Designing a minibinder for a HAD family phosphatase from Pseudostreptobacillus hongkongensis

Target sequence: MLYGIKLAIFDMDGLIFDSENLYVNTFPKIFKKYGHNLNKEQVVKTLGKNHKSVREYYTAEFPNIDFDLVNNELMTELINSSNNGNLNMKIGVIELLEYLKVKNIKLAIASSSKREMIELYTKNANIFEYFDYIISGEDIVNSKPDPEIFIKAMKYFNISPKETIIFEDSFNGIIAANKSGAFPIMIPDILVPTEEIRNLTWKVFDNLLDFINECERI

Starting binder sequence: MTFAEIVEEFARTGRLRGQTAESLILALVAFRQESEERFAGESKAEKRRIFREAERQFLRLRRELQR

Predicted complex (target, then binder):
């Protein structure tokens, strides 16, 4: 699978870190503190959507909520979880980063999160030094499913899409990766791929270890 | 050699004979996949502890290969 590959680009949330699961478990607790009953199924409906759509959903469902207040508390809880060692990496991350480095493949993160959050999470997990480049949502105009974030990452390295593999867990991430012309690999987190998403994806694996084993099969 | 055998041999002899970065990585991959069955009866917390320890030992051995 890695023949001719020079660059691997990683999404962060739900791919490197179990941060979407933490979000799904935490947001209902915050809402309850302010007298609102948010269930996990409602939170799951917002996964993979852009910030504007997420805000519109919560504002419509909970018109009396101060969304900025509850979202800021969520961000604080995510930061605290990272600092306390309670933000877990997904299975196979260390193995894959080491595997790709041994094969001289460049490593980048392309995440919609703020640069500060990307750096905090990766430094706290002791994986920051694996990555040759980090591009954040702050560095782009058009968010996923627009391919801009991946195109800019490839341009930084002067590496073509046909030499690039992209690891993603989200529908919008896979659409963006496909539109970029690179090879999309999906590792589903909470949301399972639809047939449409599978058709845009080069390969789907249950976890990153299964990807490594497929590379060794030839 | 299994990952556990590599760790034990290093602890006993101080040497990583015949190991490369790639062979050590693949041993860790196999350890994680086989452990789904081996530790199926353990709690999530105990499984996490086991894998964090394996990861710590792996990184220790990786540093030794780089000397």
């Amino acid at each position: 699978m890695l023949y001719g590959i020079k660059l691997a680009i990683f999404d962060m949330d739900g791919l490197i870190f179990d941060s979407e699961n933490l979000y799904v478990n935490t947001f209902p607790k915050i809402f309850k503190k302010y007298g609102h009953n948010l269930n996990k199924e409602q939170v799951v409906k917002t996964l993979g959507k852009n910030h504007k759509s997420v805000r519109e959903y919560y504002t419509a469902e909970f018109p009396n909520i101060d969304f900025d207040l509850v979202n800021n508390e969520l961000m604080t809880e995510l930061i605290n979880s990272s600092n306390n060692g309670n933000l877990n990496m997904k299975i196979g991350v260390i193995e894959l980063l080491e595997y790709l480095k041994v094969k001289n493949i460049k490593l980048a993160i392309a995440s919609s999160s703020k640069r500060e959050m990307i750096e905090l999470y990766t430094k706290n997990a002791n994986i920051f030094e694996y990555f040759d480049y980090i591009i954040s949502g702050e560095d782009i105009v058009n968010s996923k499913p627009d391919p801009e974030i991946f195109i800019k990452a490839m341009k930084y390295f002067n590496i073509s899409p046909k030499e690039t593999i992209i690891f993603e867990d989200s529908f919008n991430g896979i659409i963006a990766a496909n539109k970029s012309g690179a090879f999309p690999i999906m590792i589903p987190d909470i949301l399972v791929p639809t047939e449409e998403i599978r058709n845009l994806t080069w390969k789907v694996f249950d976890n990153l270890l299964d990807f490594i084993n497929e590379c060794e099969r030839i | 050699m299994t990952f556990a055998e590599i760790v034990e041999e290093f602890a006993r002899t101080g040497r990583l004979r015949g190991q490369t970065a790639e062979s050590l990585i693949l041993a860790l991959v196999a350890f994680r996949q086989e452990s789904e069955e081996r530790f199926a009866g353990e709690s999530k917390a105990e499984k996490r502890r086991i894998f964090r320890e394996a990861e710590r030992q792996f990184l220790r051995l990786r540093r030794e290969l780089q000397r």

The target site comprises a loop including G85, N88 and I91, and two helical stretches, I94 to K103 and L209 to E216. Hydrophobic side chains lie among charged ones, most of them acidic. The 67-residue binder meets this surface with helices 2 and 3. Below, residues numbered up to 67 are the binder's, and all higher numbers are the target's.

All structures and binding outcomes here are computed, not measured. Each design mutates the current lead, initially the starting binder, and its mutations carry forward only if it takes over that role.

What follows from R32F + R48N? R32 in helix 2 forms a salt bridge with target E95 and lies against L209, while R48 in helix 3 touches N88.

Prediction: Binding is reduced. F32 still touches E95 and L209 but cannot pair with the charge, N48 has no steady contact, and I25 slips off E98 and V102. New contacts, including F51 against I91, apparently do not compensate.

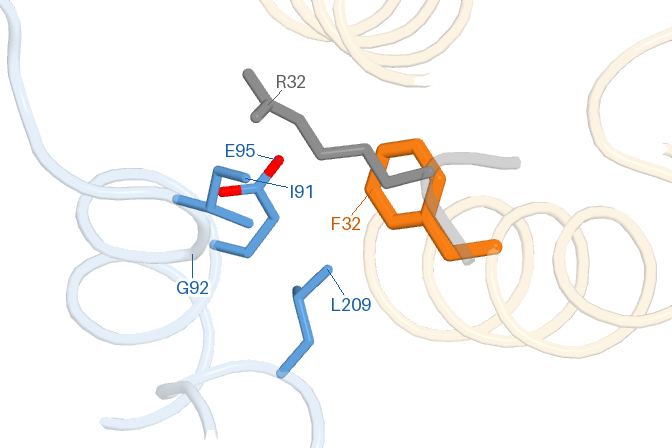
R32F near target I91, E95 and L209, with the old side chain gray, the new one orange and target residues blue. In every panel, a dashed line is a polar contact in that particular model; the text counts only contacts that most of the models share.

How does L26A + A30R + Q33A + E55L fare? L26 rests against E216, and Q33 touches L209 while hydrogen bonding to D210 and N213. E55 grazes M89 and I94; A30 has no steady partner.

Prediction: This design ranks far worse, and no reliable complex emerges. The two alanines may strip too much contact from helix 2, though the other mutations could contribute.

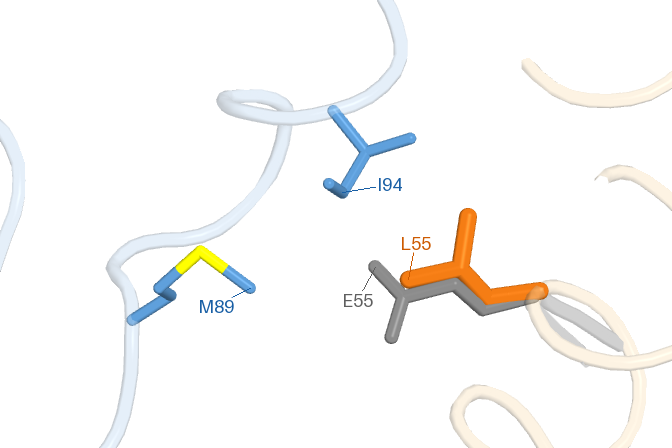
E55L laid onto the earlier design's pose, beside target M89 and I94.

What is the effect of V29L + Q33A + I50F + Q66N? V29 nestles among E95, L209 and I212, one turn from Q33 and its hydrogen bonds. I50 and Q66 make no lasting target contact.

Prediction: The effect is strongly negative, leaving the binder's placement uncertain. Leucine may crowd a space that fits valine, and alanine cannot supply the side-chain hydrogen bonds of Q33.

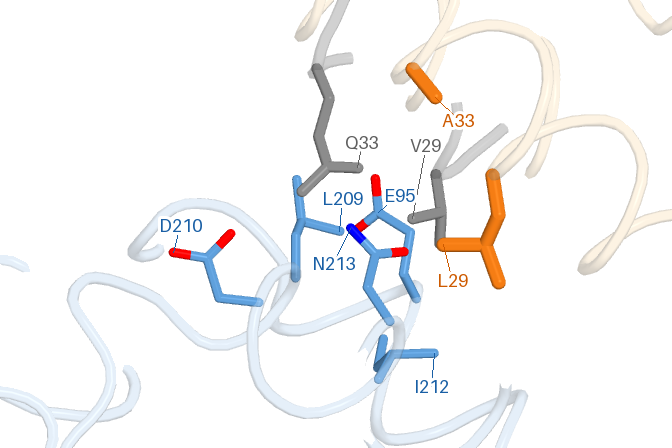
V29L + Q33A with target E95, L209, D210, I212 and N213.

Where does Q19V + Q33K + Q66D rank? Of the original residues, only Q33 steadily engages the target, at L209, D210 and N213.

Prediction: It ranks better and becomes the current lead. K33 keeps the L209 contact and forms a salt bridge with D210, while V19 and D66 stay out of the interface. Lysine plausibly suits both neighbors, offering a hydrocarbon stem to the leucine and a positive tip to the aspartate, although it is not tested alone.

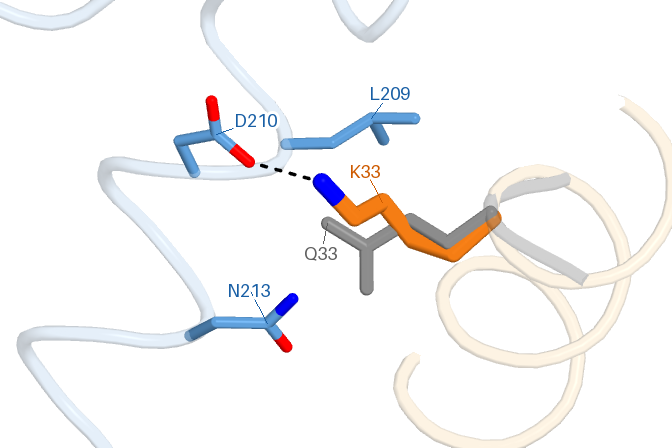
Q33K with target L209, D210 and N213.

What does E36G + E55A + F58W + R62K do? E36 brushes I91. Along helix 3, E55 touches I94, F58 covers I94 and E98, and R62 forms a salt bridge with E98.

Prediction: Binding is greatly reduced, with no dependable arrangement to inspect. Glycine may loosen helix 2, or the three other mutations may spoil the fit around I94 and E98.

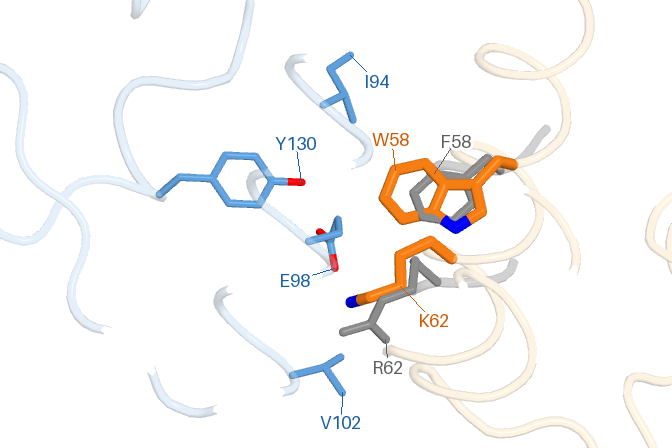
F58W + R62K with target I94, E98, V102 and Y130.

How does L26S + L28E + V29H + R62H compare? In the current lead, L26 touches Y99 and E216, L28 touches E95, V29 sits against E95, L209 and I212, and R62 pairs with E98.

Prediction: This is a much poorer predicted binder, without a convincing pose. Three hydrophobic contact residues turn polar at once, probably undermining helix 2's packing, and E28 may also repel E95.

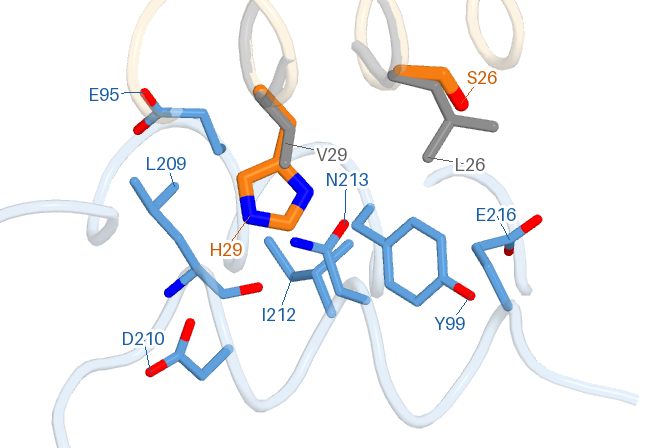
V29H + L26S laid onto the earlier design's pose, near target E95, Y99, L209, I212 and E216.

What happens with L26A + L59F + R62K? L26 lies against Y99 and E216, L59 only skims I94, E98 and Y130, and R62 holds its salt bridge to E98.

Prediction: The design ranks far worse and cannot be placed reliably. Lost bulk at 26, crowding at 59 and shorter reach at 62 are all possible causes.

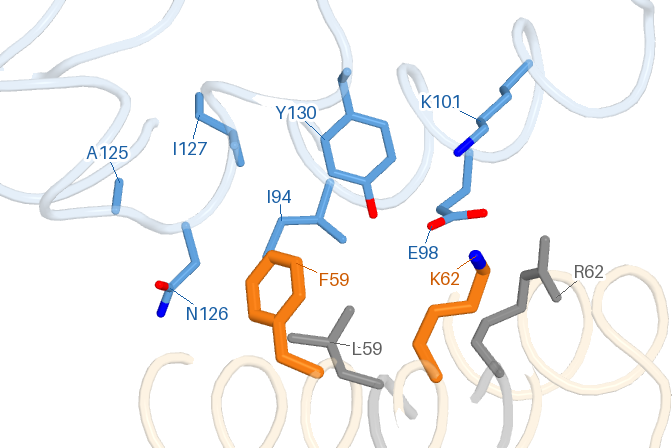
L59F + R62K near target I94, E98 and Y130.

What comes of I25S + L26K + R48L? I25 fits against E98, Y99 and V102, L26 meets Y99 and E216, and R48 just reaches N88.

Prediction: These mutations are expected to weaken binding sharply, and the complex is unresolved. Serine likely gives up hydrophobic packing on Y99 and V102. Any attraction between K26 and E216 appears insufficient to offset the changes.

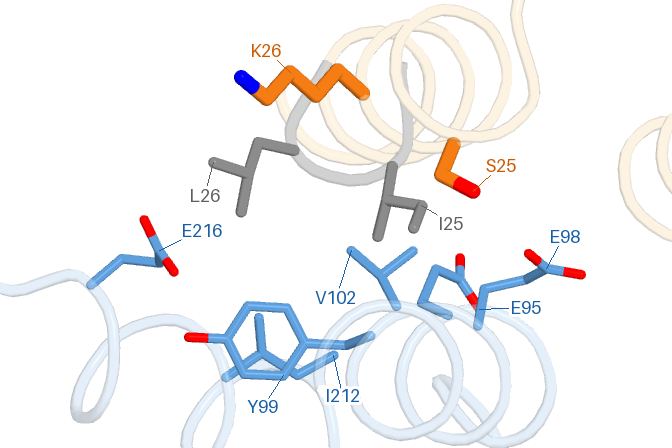
I25S + L26K near target E98, Y99, V102 and E216.

How does L28N + K33S + F58Y + L59K rank? L28 touches E95, K33 engages L209 and D210, and F58 rests on I94 and E98, which L59 lightly brushes.

Prediction: It ranks worse. N28 scarcely meets E95, and S33 trades the packing and salt bridge for a hydrogen bond to N213. Y58 hydrogen bonds to E98 but leaves I94, and K59 has no steady partner. The new hydrogen bonds seem a poor exchange for what is lost.

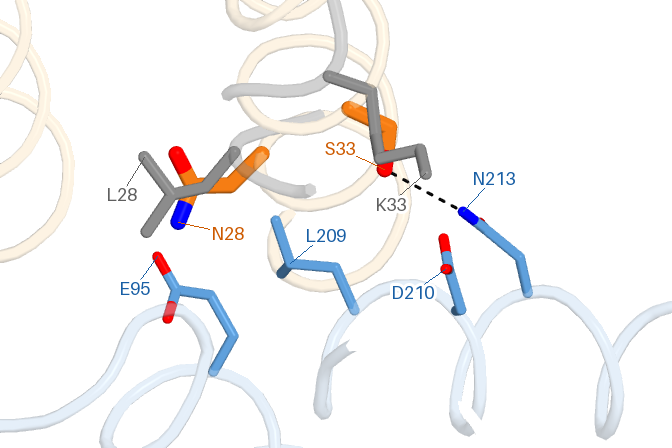
K33S + L28N with target E95, L209, D210 and N213.

What is expected of A21D + E22D + R48M + E55Q? A21 grazes V102, and E22 forms a salt bridge with K103 close to the like-charged E216. R48 brushes N88, and E55 touches I94.

Prediction: The effect is strongly negative, with no trustworthy pose. D21 would put a charge beside hydrophobic V102, and the shorter D22 may struggle to reach K103.

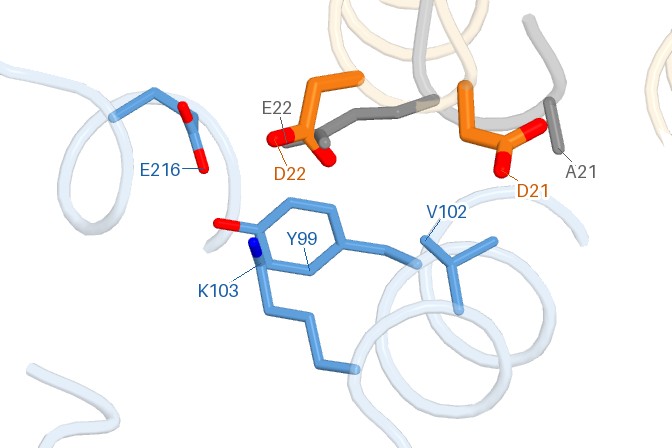
E22D + A21D with target Y99, V102, K103 and E216.

What does I25V + K33Q change? I25 spans E98, Y99 and V102, while K33 lies along L209 and pairs with D210.

Prediction: Binding is greatly reduced. V25 keeps E98 and Y99 but loses V102, and Q33 retains only a hydrogen bond to N213. Losing the salt bridge probably matters, and the size of the drop suggests that isoleucine's extra carbon does too.

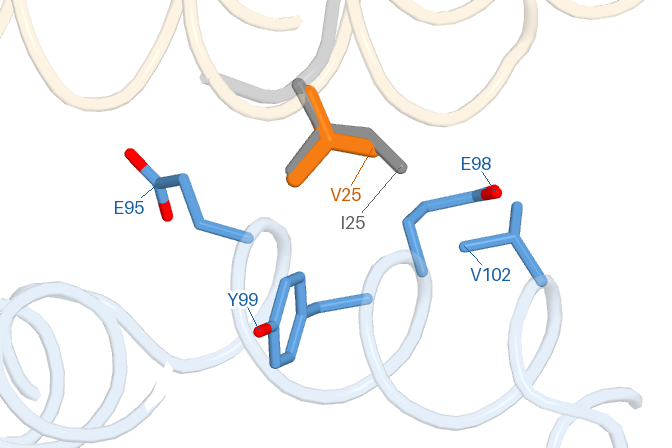
I25V with target E95, E98, Y99 and V102.

How does R32H + E37R fare? In the current lead, R32 touches I91 and L209 and forms a salt bridge with E95. E37, further along helix 2, has no steady target contact.

Prediction: This is a better predicted binder and becomes the current lead. H32 hydrogen bonds to E95 and stays against L209, while I25 gains contact with E95 and E36 with I91. A compact polar ring may let the helix settle while still satisfying E95. R37 finds no partner, but its charge could help near an acidic site.

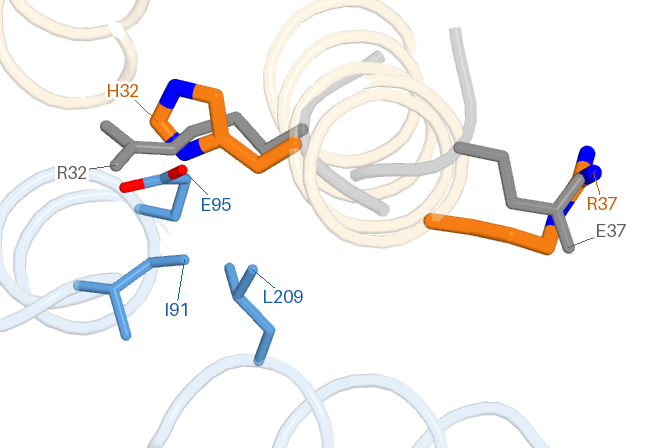
R32H + E37R with target I91, E95 and L209.

What results from I25V + L26R + L28V + R48Q? I25 now touches E95, E98, Y99 and V102. L26 meets Y99 and E216, L28 meets E95, and R48 hydrogen bonds to N88.

Prediction: The design ranks far worse. R26 forms a salt bridge with E216 but leaves Y99, V25 loses E95 and V102, and V28 and Q48 make only glancing contacts. The binder shifts, separating E22 from K103 and bringing E36 near the like-charged D210. Thinner hydrophobic packing may underlie that movement.

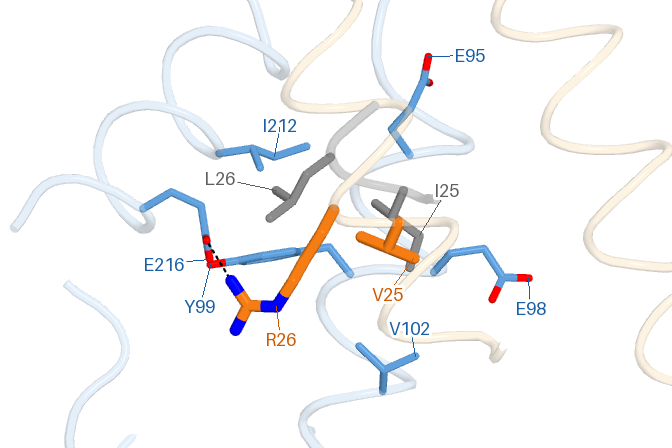
I25V + L26R near target E95, Y99, V102 and E216.

What is the effect of L16V + H32R + F58L? Loop residue L16 is outside the interface, H32 engages E95 and L209, and F58 covers I94 and E98.

Prediction: The combination is expected to weaken binding. R32 regains its E95 salt bridge, but L58 hardly reaches I94 or E98, and L59 replaces R62 in packing against E98. Losing the phenyl ring is a plausible cause, though the return to arginine may share the blame.

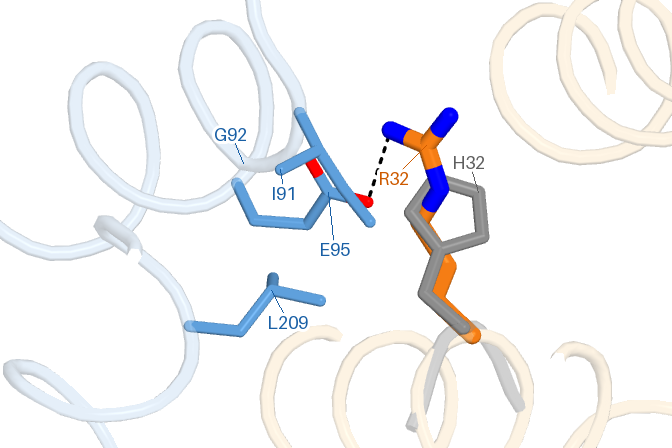
H32R with target I91, G92, E95 and L209.

Where does E9R + R17P + F31W + L61M rank? These positions lie in helix 1, a loop, helix 2 and helix 3, respectively, and none steadily touches the target.

Prediction: Binding is improved, making this the current lead. The new residues also lack steady target contacts, and I25 loses its contact with E95, so the interface does not explain the gain. An effect on the binder's own fold is possible.

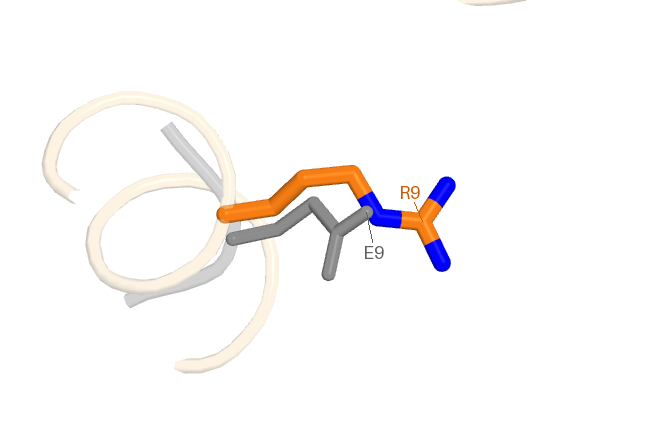
E9R, with no target residue close enough to be drawn.

This design is the best overall and a far better predicted binder than the start. It carries E9R + R17P + Q19V + F31W + R32H + Q33K + E37R + L61M + Q66D.

Final binder sequence: MTFAEIVERFARTGRLPGVTAESLILALVAWHKESERRFAGESKAEKRRIFREAERQFLRMRRELDR

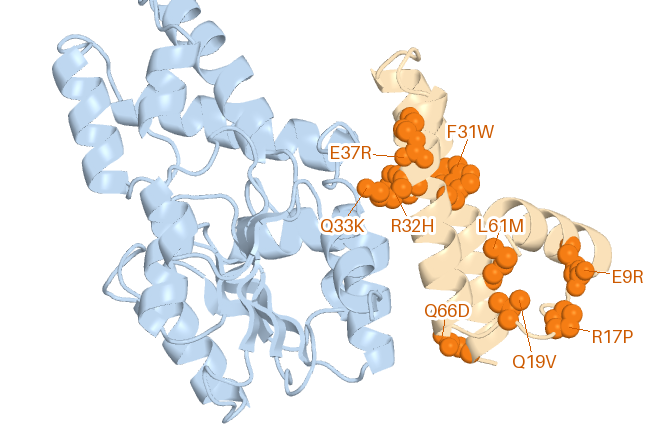
The final complex, with the target pale blue, the binder pale orange and side chains that differ from the start as orange spheres.

The predictions favor a hydrophobic face on binder helix 2: I25 reaching target Y99 and V102, L26 against Y99, L28 against E95, and a compact V29 against L209 and I212. Around it they favor matched polar partners, with E22 for K103, H32 for E95 and K33 for D210. On helix 3, the preferred design keeps F58 over I94 and E98, E55 against I94 and R62 paired with E98, while R48 and R52 hydrogen bond to the target loop at N88 and G85.

The predictions disfavor designs that shrink the hydrophobic face or make it polar, replace F58, or give up the salt bridges to E98, K103 or D210. Because every design changes several residues, these preferences rest on patterns across designs, and no single mutation's contribution is established.